Designing an antibody Fv against a PadR domain

The binder covers a mostly helical surface, edged by loops, on a PadR N-terminal domain-containing transcription regulator from Enterococcaceae. Charged and hydrophobic side chains lie side by side on this surface.

Target sequence: MKSNQLPLTETVFYLLIAFSEPIYGYLAIKKIEELSQREVRIAAGTMYGAIENFLKLDMLQQLSSNNERRKIYQTTKYGKQILEAEVLRMQHCINIFDSNNRGEKNEETI

Starting Fv: VH: EVQLVESGGGLVQPGGSLRLSCAASGYTFSDHDIHWVRQAPGKGLEWIGGILRKINLPIFSPKFKGRFTISADTSKNTAYLQMNSLRAEDTAVYYCAREGDDSEFDYWGQGTLVTVSS VL: DIQMTQSPSSLSASVGDRVTITCRASSSSILLDVHWYQQKPGKAPKLLIYSASNLQSGVPSRFSGSRSGTDFTLTISSLQPEDFATYYCQQSWYPRTFGQGTKVEIK

Backbone model:
Amino acid sequence: MKSNQLPLTETVFYLLIAFSEPIYGYLAIKKIEELSQREVRIAAGTMYGAIENFLKLDMLQQLSSNNERRKIYQTTKYGKQILEAEVLRMQHCINIFDSNNRGEKNEETI
Amino acid sequence: EVQLVESGGGLVQPGGSLRLSCAASGYTFSDHDIHWVRQAPGKGLEWIGGILRKINLPIFSPKFKGRFTISADTSKNTAYLQMNSLRAEDTAVYYCAREGDDSEFDYWGQGTLVTVSS
Amino acid sequence: DIQMTQSPSSLSASVGDRVTITCRASSSSILLDVHWYQQKPGKAPKLLIYSASNLQSGVPSRFSGSRSGTDFTLTISSLQPEDFATYYCQQSWYPRTFGQGTKVEIK
């Protein structure tokens, strides 16, 4: 699979998931800590830098007005498709690993 | 008005191949993903796969991976389902469906019947 | 894979009845998003409700949907003669899956 956005970093992956429903930006960090069982902690500066890039790439949309202090973001349809492509990429990796471990040839992914 | 029209169904022997077409009109074809869903006689709906148009990526239910392929031709506003190594249990009505902004299937074709029989 | 279990598989009801159909997802994924379709014999499915609770344009307001965790409900507040059909829920994360269907029949 070839896409300019893949593979996703761990930070990008979790942020796109965290924004799958509309939430305030600052709550995404807390949501990711919960989803990752505290294994993934993202600094606020890193998150806001990623949000800026997502907006440029049309992977995230801002739902709140620009004059509000706290911004609400949601992963766009395109951002969700990138997530699906990454999940398929990772499943292919897992399938390859499983086939080699069991001596079975797995089917092609995607 | 959005319209999807399937064609290419018919009778085919086990082990055979068949290509279904989904002709789309009434919207910008590349703006929406196209999916294939089938329904065996008297049975429920079963998702086969789709093509994610923005990244040109076909995706499939694990059940069908390796036997079926999905493609789209923007110049003809048409999506395709290529089915290979057909079995009797592939006998079904095959629908194409457009994916809306919330990943819902908002428009469906009327379906085309595929019968796999000796 | 997220399985969608519909309940009941079939029901009999009279015109004017309130009908409730449930669909339960096998996983509590935050990516879970569920839509409802109506299908009449010999016809293609028709979208009724998207994203659990949003009424599709042109669908009568007697149809409504709701979500509680992994449980999704389609309600028909006052059943009409044209509502006798089979209803499917569908979740739209990979791989897309449908419930097995609920046939609503005349009593």
């Amino acid at each position: 699979m070839k896409s300019n956005q893949l593979p996703l970093t761990e930070t990008v992956f979790y942020l796109l998931i965290a924004f799958s429903e509309p939430i305030y930006g600052y709550l995404a960090i807390k949501k990711i800590e919960e989803l990752s069982q505290r294994e993934v902690r993202i600094a606020a500066g890193t998150m806001y830098g990623a949000i800026e890039n997502f907006l440029k790439l049309d992977m995230l949309q801002q739902l709140s007005s620009n004059n509000e202090r706290r911004k609400i973001y949601q992963t766009t349809k395109y951002g969700k498709q990138i997530l699906e492509a990454e999940v398929l990429r990772m499943q292919h990796c897992i399938n390859i690993f499983d086939s080699n471990n069991r001596g079975e040839k797995n089917e092609e992914t995607i | 008005e959005v319209q999807l029209v399937e064609s290419g169904g018919g009778l085919v022997q086990p082990g055979g191949s068949l290509r279904l077409s989904c002709a789309a009109s009434g919207y910008t074809f590349s703006d929406h993903d196209i999916h294939w869903v089938r329904q065996a006689p008297g049975k429920g709906l079963e998702w086969i796969g789709g093509i994610l148009r923005k990244i040109n990526l076909p995706i499939f239910s694990p059940k069908f991976k390796g036997r079926f392929t999905i493609s789209a031709d923007t110049s003809k506003n048409t999506a395709y389902l290529q089915m290979n190594s057909l079995r009797a249990e592939d006998t079904a009505v095959y629908y194409c469906a457009r994916e809306g902004d919330d990943s819902e299937f908002d428009y469906w074709g009327q379906g085309t019947l595929v019968t796999v029989s000796s | 894979d997220i399985q969608m279990t519909q309940s009941p598989s079939s029901l009999s009801a009279s015109v004017g009845d309130r009908v409730t159909i449930t669909c339960r997802a096998s996983s509590s994924s935050i990516l879970l998003d569920v839509h409802w379709y109506q299908q009449k014999p010999g016809k293609a499915p028709k979208l009724l409700i998207y994203s659990a609770s949003n009424l599709q344009s042109g669908v009568p307001s007697r149809f409504s949907g709701s979500r509680s965790g992994t449980d999704f409900t389609l309600t028909i507040s006052s059943l009409q003669p044209e509502d006798f059909a089979t209803y499917y829920c569908q979740q739209s994360w990979y791989p897309r899956t449908f419930g097995q269907g609920t046939k609503v029949e005349i009593k």

Binder residues are labelled VH or VL and numbered sequentially along each chain; all other residues belong to the target. Every structure and every effect on binding here is computed, not measured. Each trial starts from the best design so far and is compared with it.

The first trial puts lysine in place of VL Tyr94, in CDR-L3, and predicted affinity falls sharply. The tyrosine rests against Glu84 and Leu88, and its backbone hydrogen-bonds to Glu84. The mutant cannot be placed reliably on the target. A long, charged side chain may be unwelcome beside Leu88, even with a glutamate nearby. Tyrosine stays.

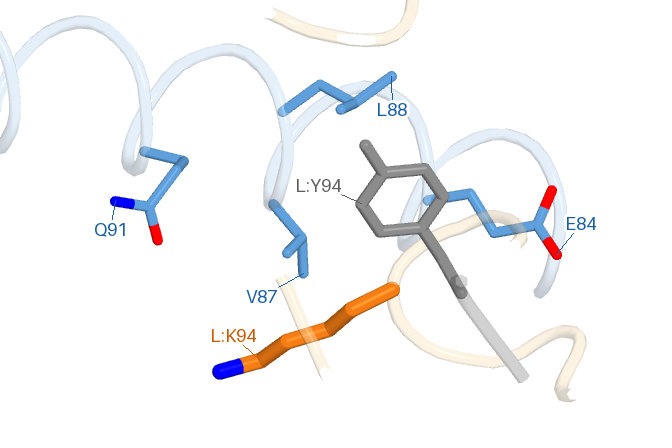
Lysine in place of VL Tyr94 near Glu84 and Leu88, with the old side chain gray, the new one orange and target residues blue. In every panel, a dashed line is a polar contact in that particular model; some don't hold up in repeat predictions, and the text doesn't count them.

If the binder takes tyrosine in place of VH Ile55, in CDR-H2, the complex is expected to form much less readily. Isoleucine lies against Tyr78 and Gln81 on the target helix, whereas the mutant has no dependable modelled position. The rigid ring is probably too large for this space, and isoleucine is kept.

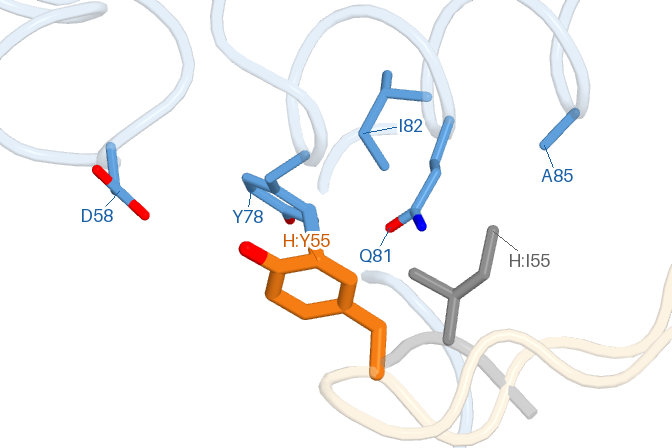
Tyrosine in place of VH Ile55, with Tyr78, Gln81 and Ile82.

With tyrosine in place of VH Leu57, in the same loop, modelled engagement of the target wanes greatly. Leucine touches Ala85, whose small side chain lets a partner come close to the helix. No credible complex emerges with tyrosine, perhaps because the ring prevents that close approach. Leucine stays.

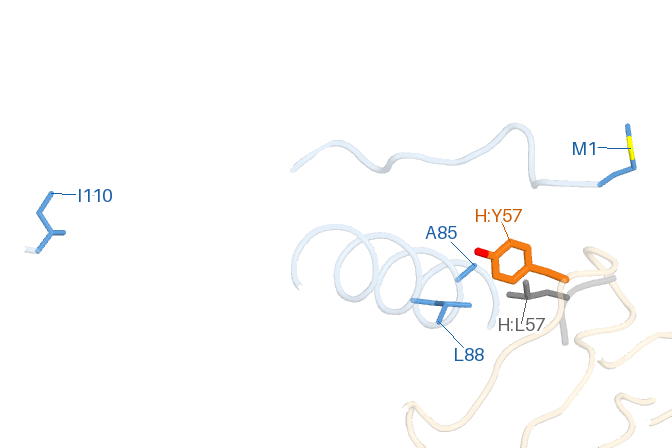
Tyrosine in place of VH Leu57, with Ala85 and Leu88.

The next trial puts arginine in place of VH Lys54, also in CDR-H2, and predicted affinity improves. Both residues form a salt bridge with Asp58 and lean on Tyr78; elsewhere, VL Ile30 gains a contact with Lys31. Since the partners at the mutated position are the same, the explanation may be geometric: a flat guanidinium group can pair well with a carboxylate while lying against an aromatic ring. This becomes the best design so far.

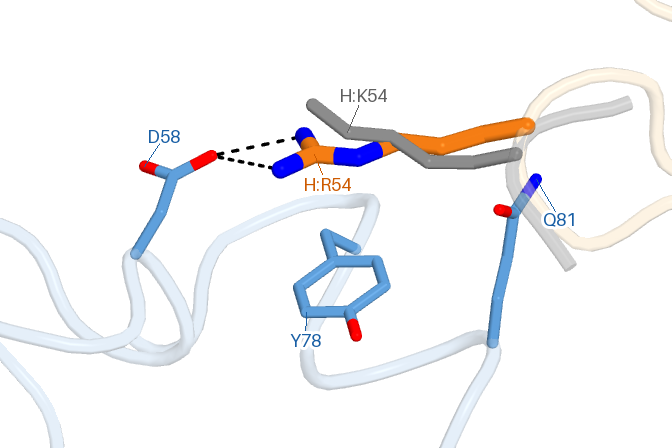
Arginine in place of VH Lys54, with Asp58 and Tyr78.

Given phenylalanine in place of VL Tyr94, the complex should form about as readily, according to the prediction. The ring still meets Glu84 and Leu88, which suggests that the tyrosine hydroxyl adds little. VH Leu57 picks up Ile110, while VL Ile30 loses Lys31. The mutation is not carried forward.

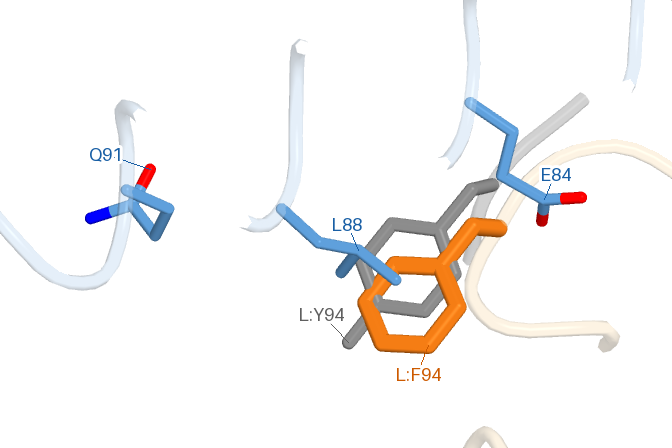
Phenylalanine in place of VL Tyr94, with Glu84 and Leu88.

With glutamate in place of VH Arg54, computed engagement weakens greatly. Arginine pairs with Asp58 and covers Tyr78, but the mutant finds no reliable placement. Reversing the charge sets one carboxylate near another, so repulsion probably replaces the salt bridge. Arginine remains.

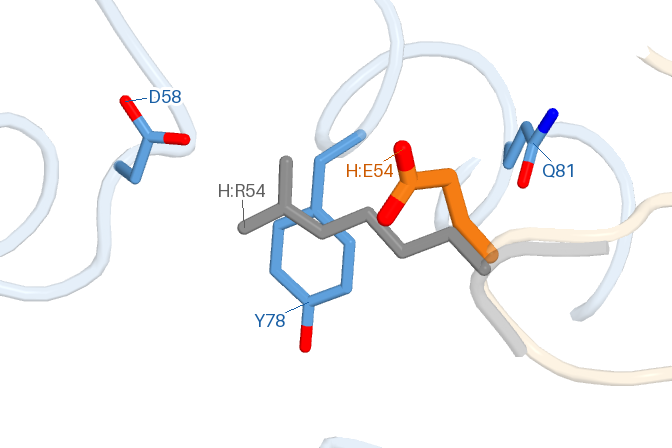
Glutamate in place of VH Arg54, with Asp58 and Tyr78.

The following trial combines leucine in place of VH Arg54 with histidine in place of VL Trp93, in CDR-L3. Predicted affinity drops steeply, and the modelled complex becomes uncertain. Leucine cannot form the salt bridge with Asp58, and histidine offers a smaller, more polar surface where tryptophan spans Leu83, Glu84 and Val87. Either change could be responsible, and neither is kept.

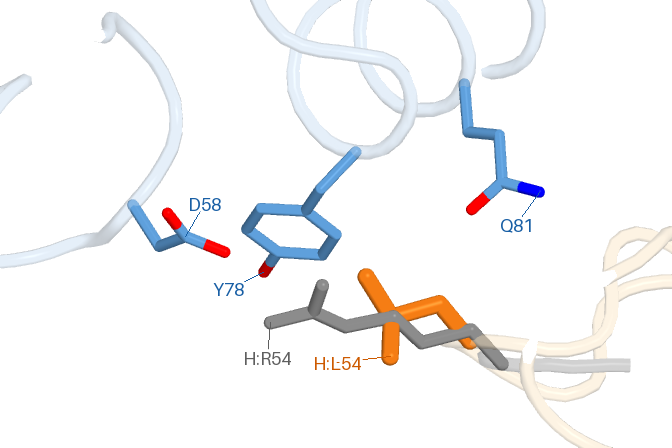
Leucine in place of VH Arg54, with Asp58 and Tyr78.

If tyrosine goes in place of VH Ile59, in CDR-H2, the complex is predicted to form far less readily. Isoleucine makes a hydrophobic contact with Leu88; the tyrosine variant yields no trustworthy arrangement. As at VH positions 55 and 57, a large ring seems hard to fit between this loop and the helix. Isoleucine stays.

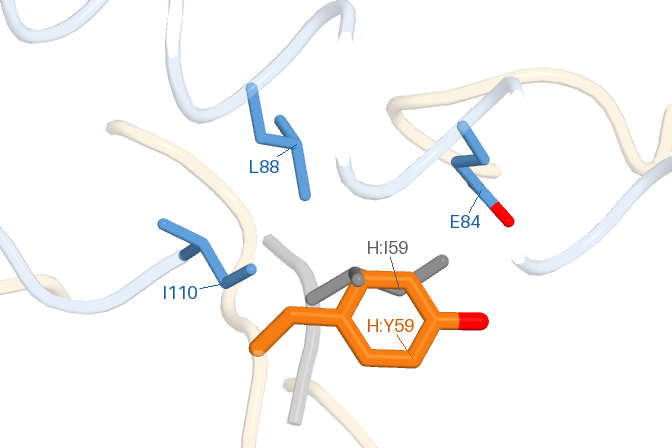
Tyrosine in place of VH Ile59, with Glu84 and Leu88.

With glutamate in place of VL Arg96, in CDR-L3, modelled engagement wanes. Arginine forms a salt bridge with Glu84, while the new glutamate makes no lasting contact with the target. VH Ser103 gains a hydrogen bond to Lys80, but this apparently does not make up for the lost charge pair. Arginine is retained.

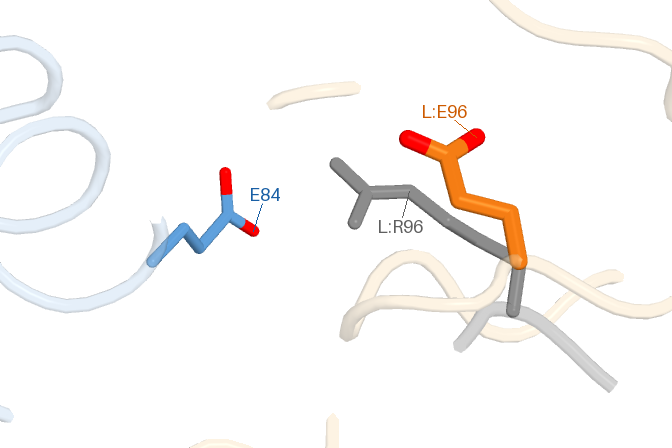
Glutamate in place of VL Arg96, with Glu84.

Next come tryptophan in place of VH Asp33, in CDR-H1, and aspartate in place of VH Gly100, in CDR-H3. Expected affinity is greatly reduced. VH Asp33 forms a salt bridge with Lys77 and a hydrogen bond to Gln81, and the glycine backbone hydrogen-bonds to Lys77. The double mutant has no convincing position on the target. Tryptophan removes a charge and adds bulk, while aspartate may strain a backbone suited to glycine, but the trial cannot separate these effects. Both mutations are dropped.

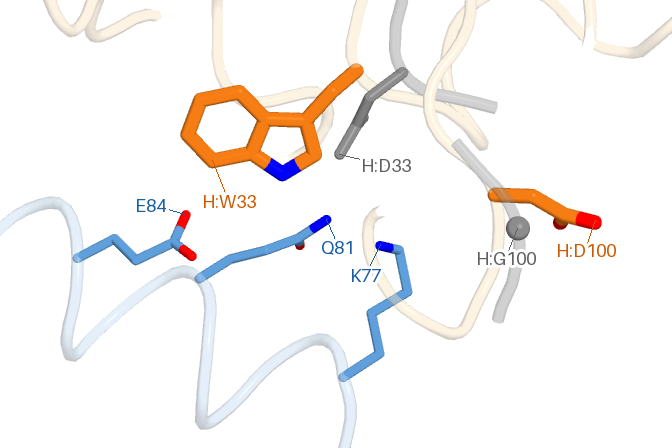
Tryptophan in place of VH Asp33 and aspartate in place of VH Gly100, with Lys77 and Gln81.

With asparagine in place of VL Tyr94, the complex is computed to form about as readily as before. Asparagine keeps the contact with Glu84 but not the one with Leu88, and VL Ile30 loses a backbone hydrogen bond to Ser20. The ring thus appears dispensable, so the earlier lysine result more likely reflects charge or length than the loss of aromatic packing. Tyrosine stays.

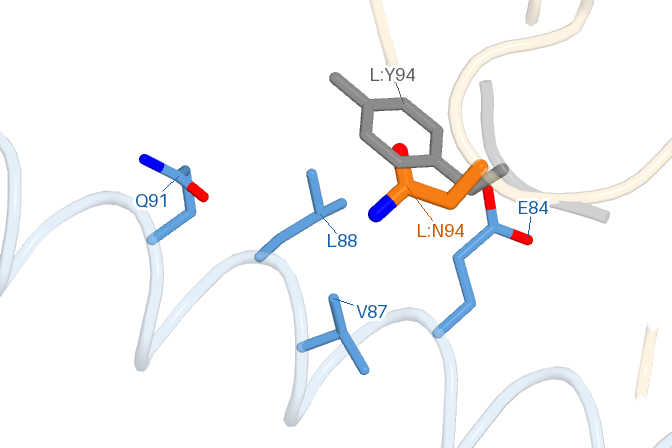
Asparagine in place of VL Tyr94, with Glu84 and Leu88.

With arginine in place of VL Pro95, in CDR-L3, predicted engagement intensifies. Proline makes no steady contact, whereas arginine lies against Leu88 and hydrogen-bonds to Glu84 through its backbone. Proline lacks an amide hydrogen and restricts the loop, so removing it may matter as much as adding arginine. VL Leu31 also reaches Lys80, and VL Tyr94 reaches Val87. The gain comes even though VH Asp33 loses its salt bridge with Lys77 and VL Ile30 loses Ser20 and Lys31. This is now the best design so far.

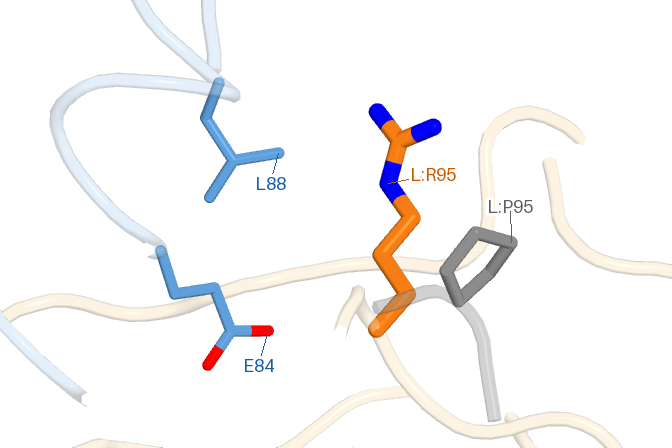
Arginine in place of VL Pro95, with Glu84 and Leu88.

The next trial pairs aspartate in place of VH Glu99, in CDR-H3, with glycine in place of VL Leu31, in CDR-L1. Predicted affinity improves. The shorter acid keeps the salt bridge to Lys77, though not the glutamate's packing against it, and VH Asp33 regains its own bridge to that lysine. Glycine gives up the leucine's contacts with Ser20, Lys80 and Leu83 and only grazes Glu21. However, VL Leu32 now meets Glu21, and VL Asp33 forms a salt bridge with Lys80. Some packing is lost, between VH Arg54 and Asp58, VH Ile59 and Leu88, and VL Trp93 and Glu84. Smaller side chains may let the charges pair more favorably, but neither mutation can be credited alone. Both are carried forward.

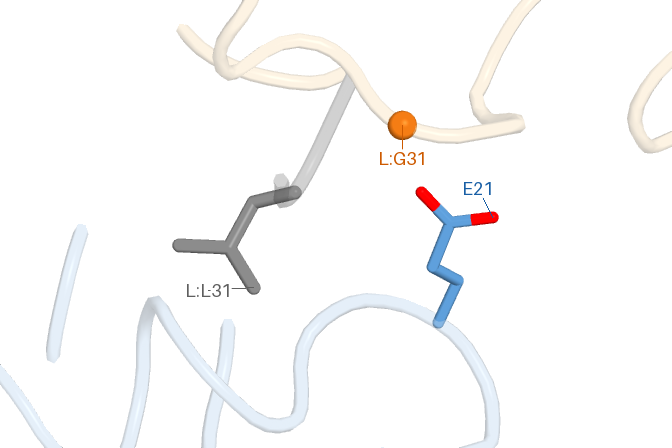
Glycine in place of VL Leu31, near Glu21, with the old binder laid onto the new pose.

If leucine goes in place of VH Ile55, the complex is expected to form about as readily. Leucine keeps Tyr78 and Gln81 and adds Ile82, while VH Arg54 again rests against Asp58. These extra contacts bring no clear predicted benefit. The site seems to accept either aliphatic shape, in contrast to tyrosine, and isoleucine is kept.

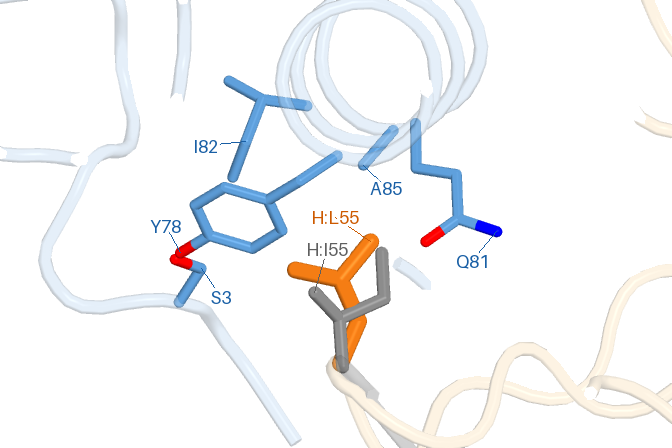
Leucine in place of VH Ile55, with Tyr78, Gln81 and Ile82.

With tyrosine in place of VL Arg96, computed engagement falls off sharply. The salt bridge to Glu84 disappears, and tyrosine finds no stable partner. VL Arg95 loses its backbone hydrogen bond to Glu84, VL Tyr94 leaves Leu88, and VL Leu32 leaves Glu21. New contacts, from VH Leu57 to Leu88, VH Ile59 to Glu84 and the VL Ser29 backbone to Ser20, do not appear to compensate. Together with the glutamate trial, this suggests that the position needs a positive charge. Arginine stays.

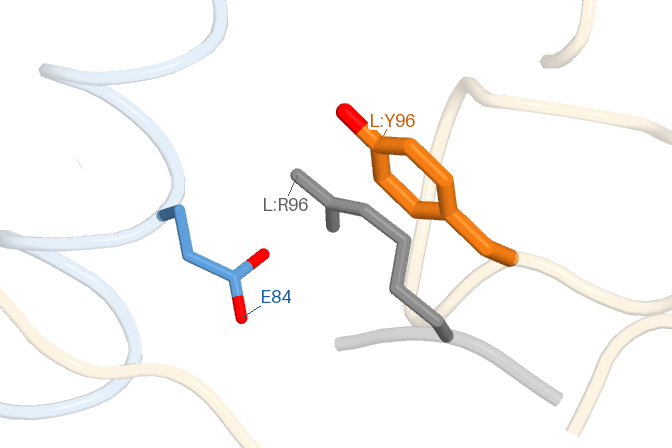
Tyrosine in place of VL Arg96, with Glu84.

The best design overall carries VH Arg54, VH Asp99, VL Gly31 and VL Arg95. It is predicted to bind far better than the starting Fv, and its interface is modelled with confidence.

Final Fv: VH: EVQLVESGGGLVQPGGSLRLSCAASGYTFSDHDIHWVRQAPGKGLEWIGGILRRINLPIFSPKFKGRFTISADTSKNTAYLQMNSLRAEDTAVYYCARDGDDSEFDYWGQGTLVTVSS VL: DIQMTQSPSSLSASVGDRVTITCRASSSSIGLDVHWYQQKPGKAPKLLIYSASNLQSGVPSRFSGSRSGTDFTLTISSLQPEDFATYYCQQSWYRRTFGQGTKVEIK

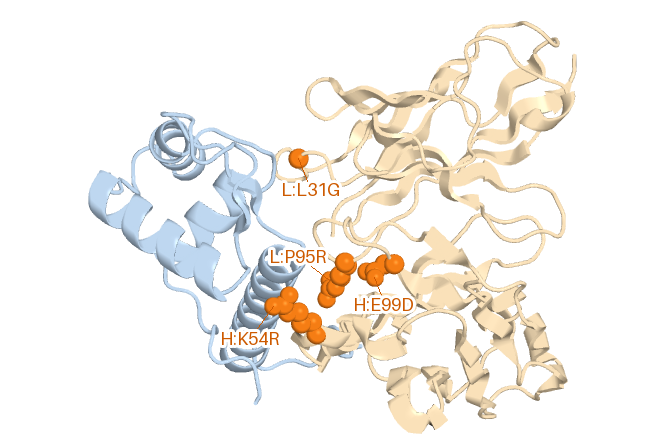
The final complex, with the target pale blue, the binder pale orange and side chains that differ from the start as orange spheres.

The predictions favor a binder that meets this target's charges with opposite ones. Arginine suits VH 54, facing Asp58, and VL 96, facing Glu84. Acids at VH 33 and VH 99 hold Lys77, helped by the backbone of VH Gly100. In the final model, VL Asp33 also pairs with Lys80 and the framework residue VL Arg67 with Glu21, though neither is tested by mutation.

Between the charges, the models favor medium-sized aliphatic side chains at VH 55, 57 and 59, along the target helix. VL Trp93 covers Ile17, Ser20, Lys80 and Leu83 in the final complex. VL 94 tolerates tyrosine, phenylalanine or asparagine, and VL 95 does better with arginine than proline, its backbone bonding to Glu84. Glycine at VL 31 is supported only together with aspartate at VH 99. The changes predicted to weaken binding, and so the ones to avoid, are tyrosine at those aliphatic CDR-H2 positions, lysine at VL 94, and removal or reversal of the positive charges facing Asp58 and Glu84.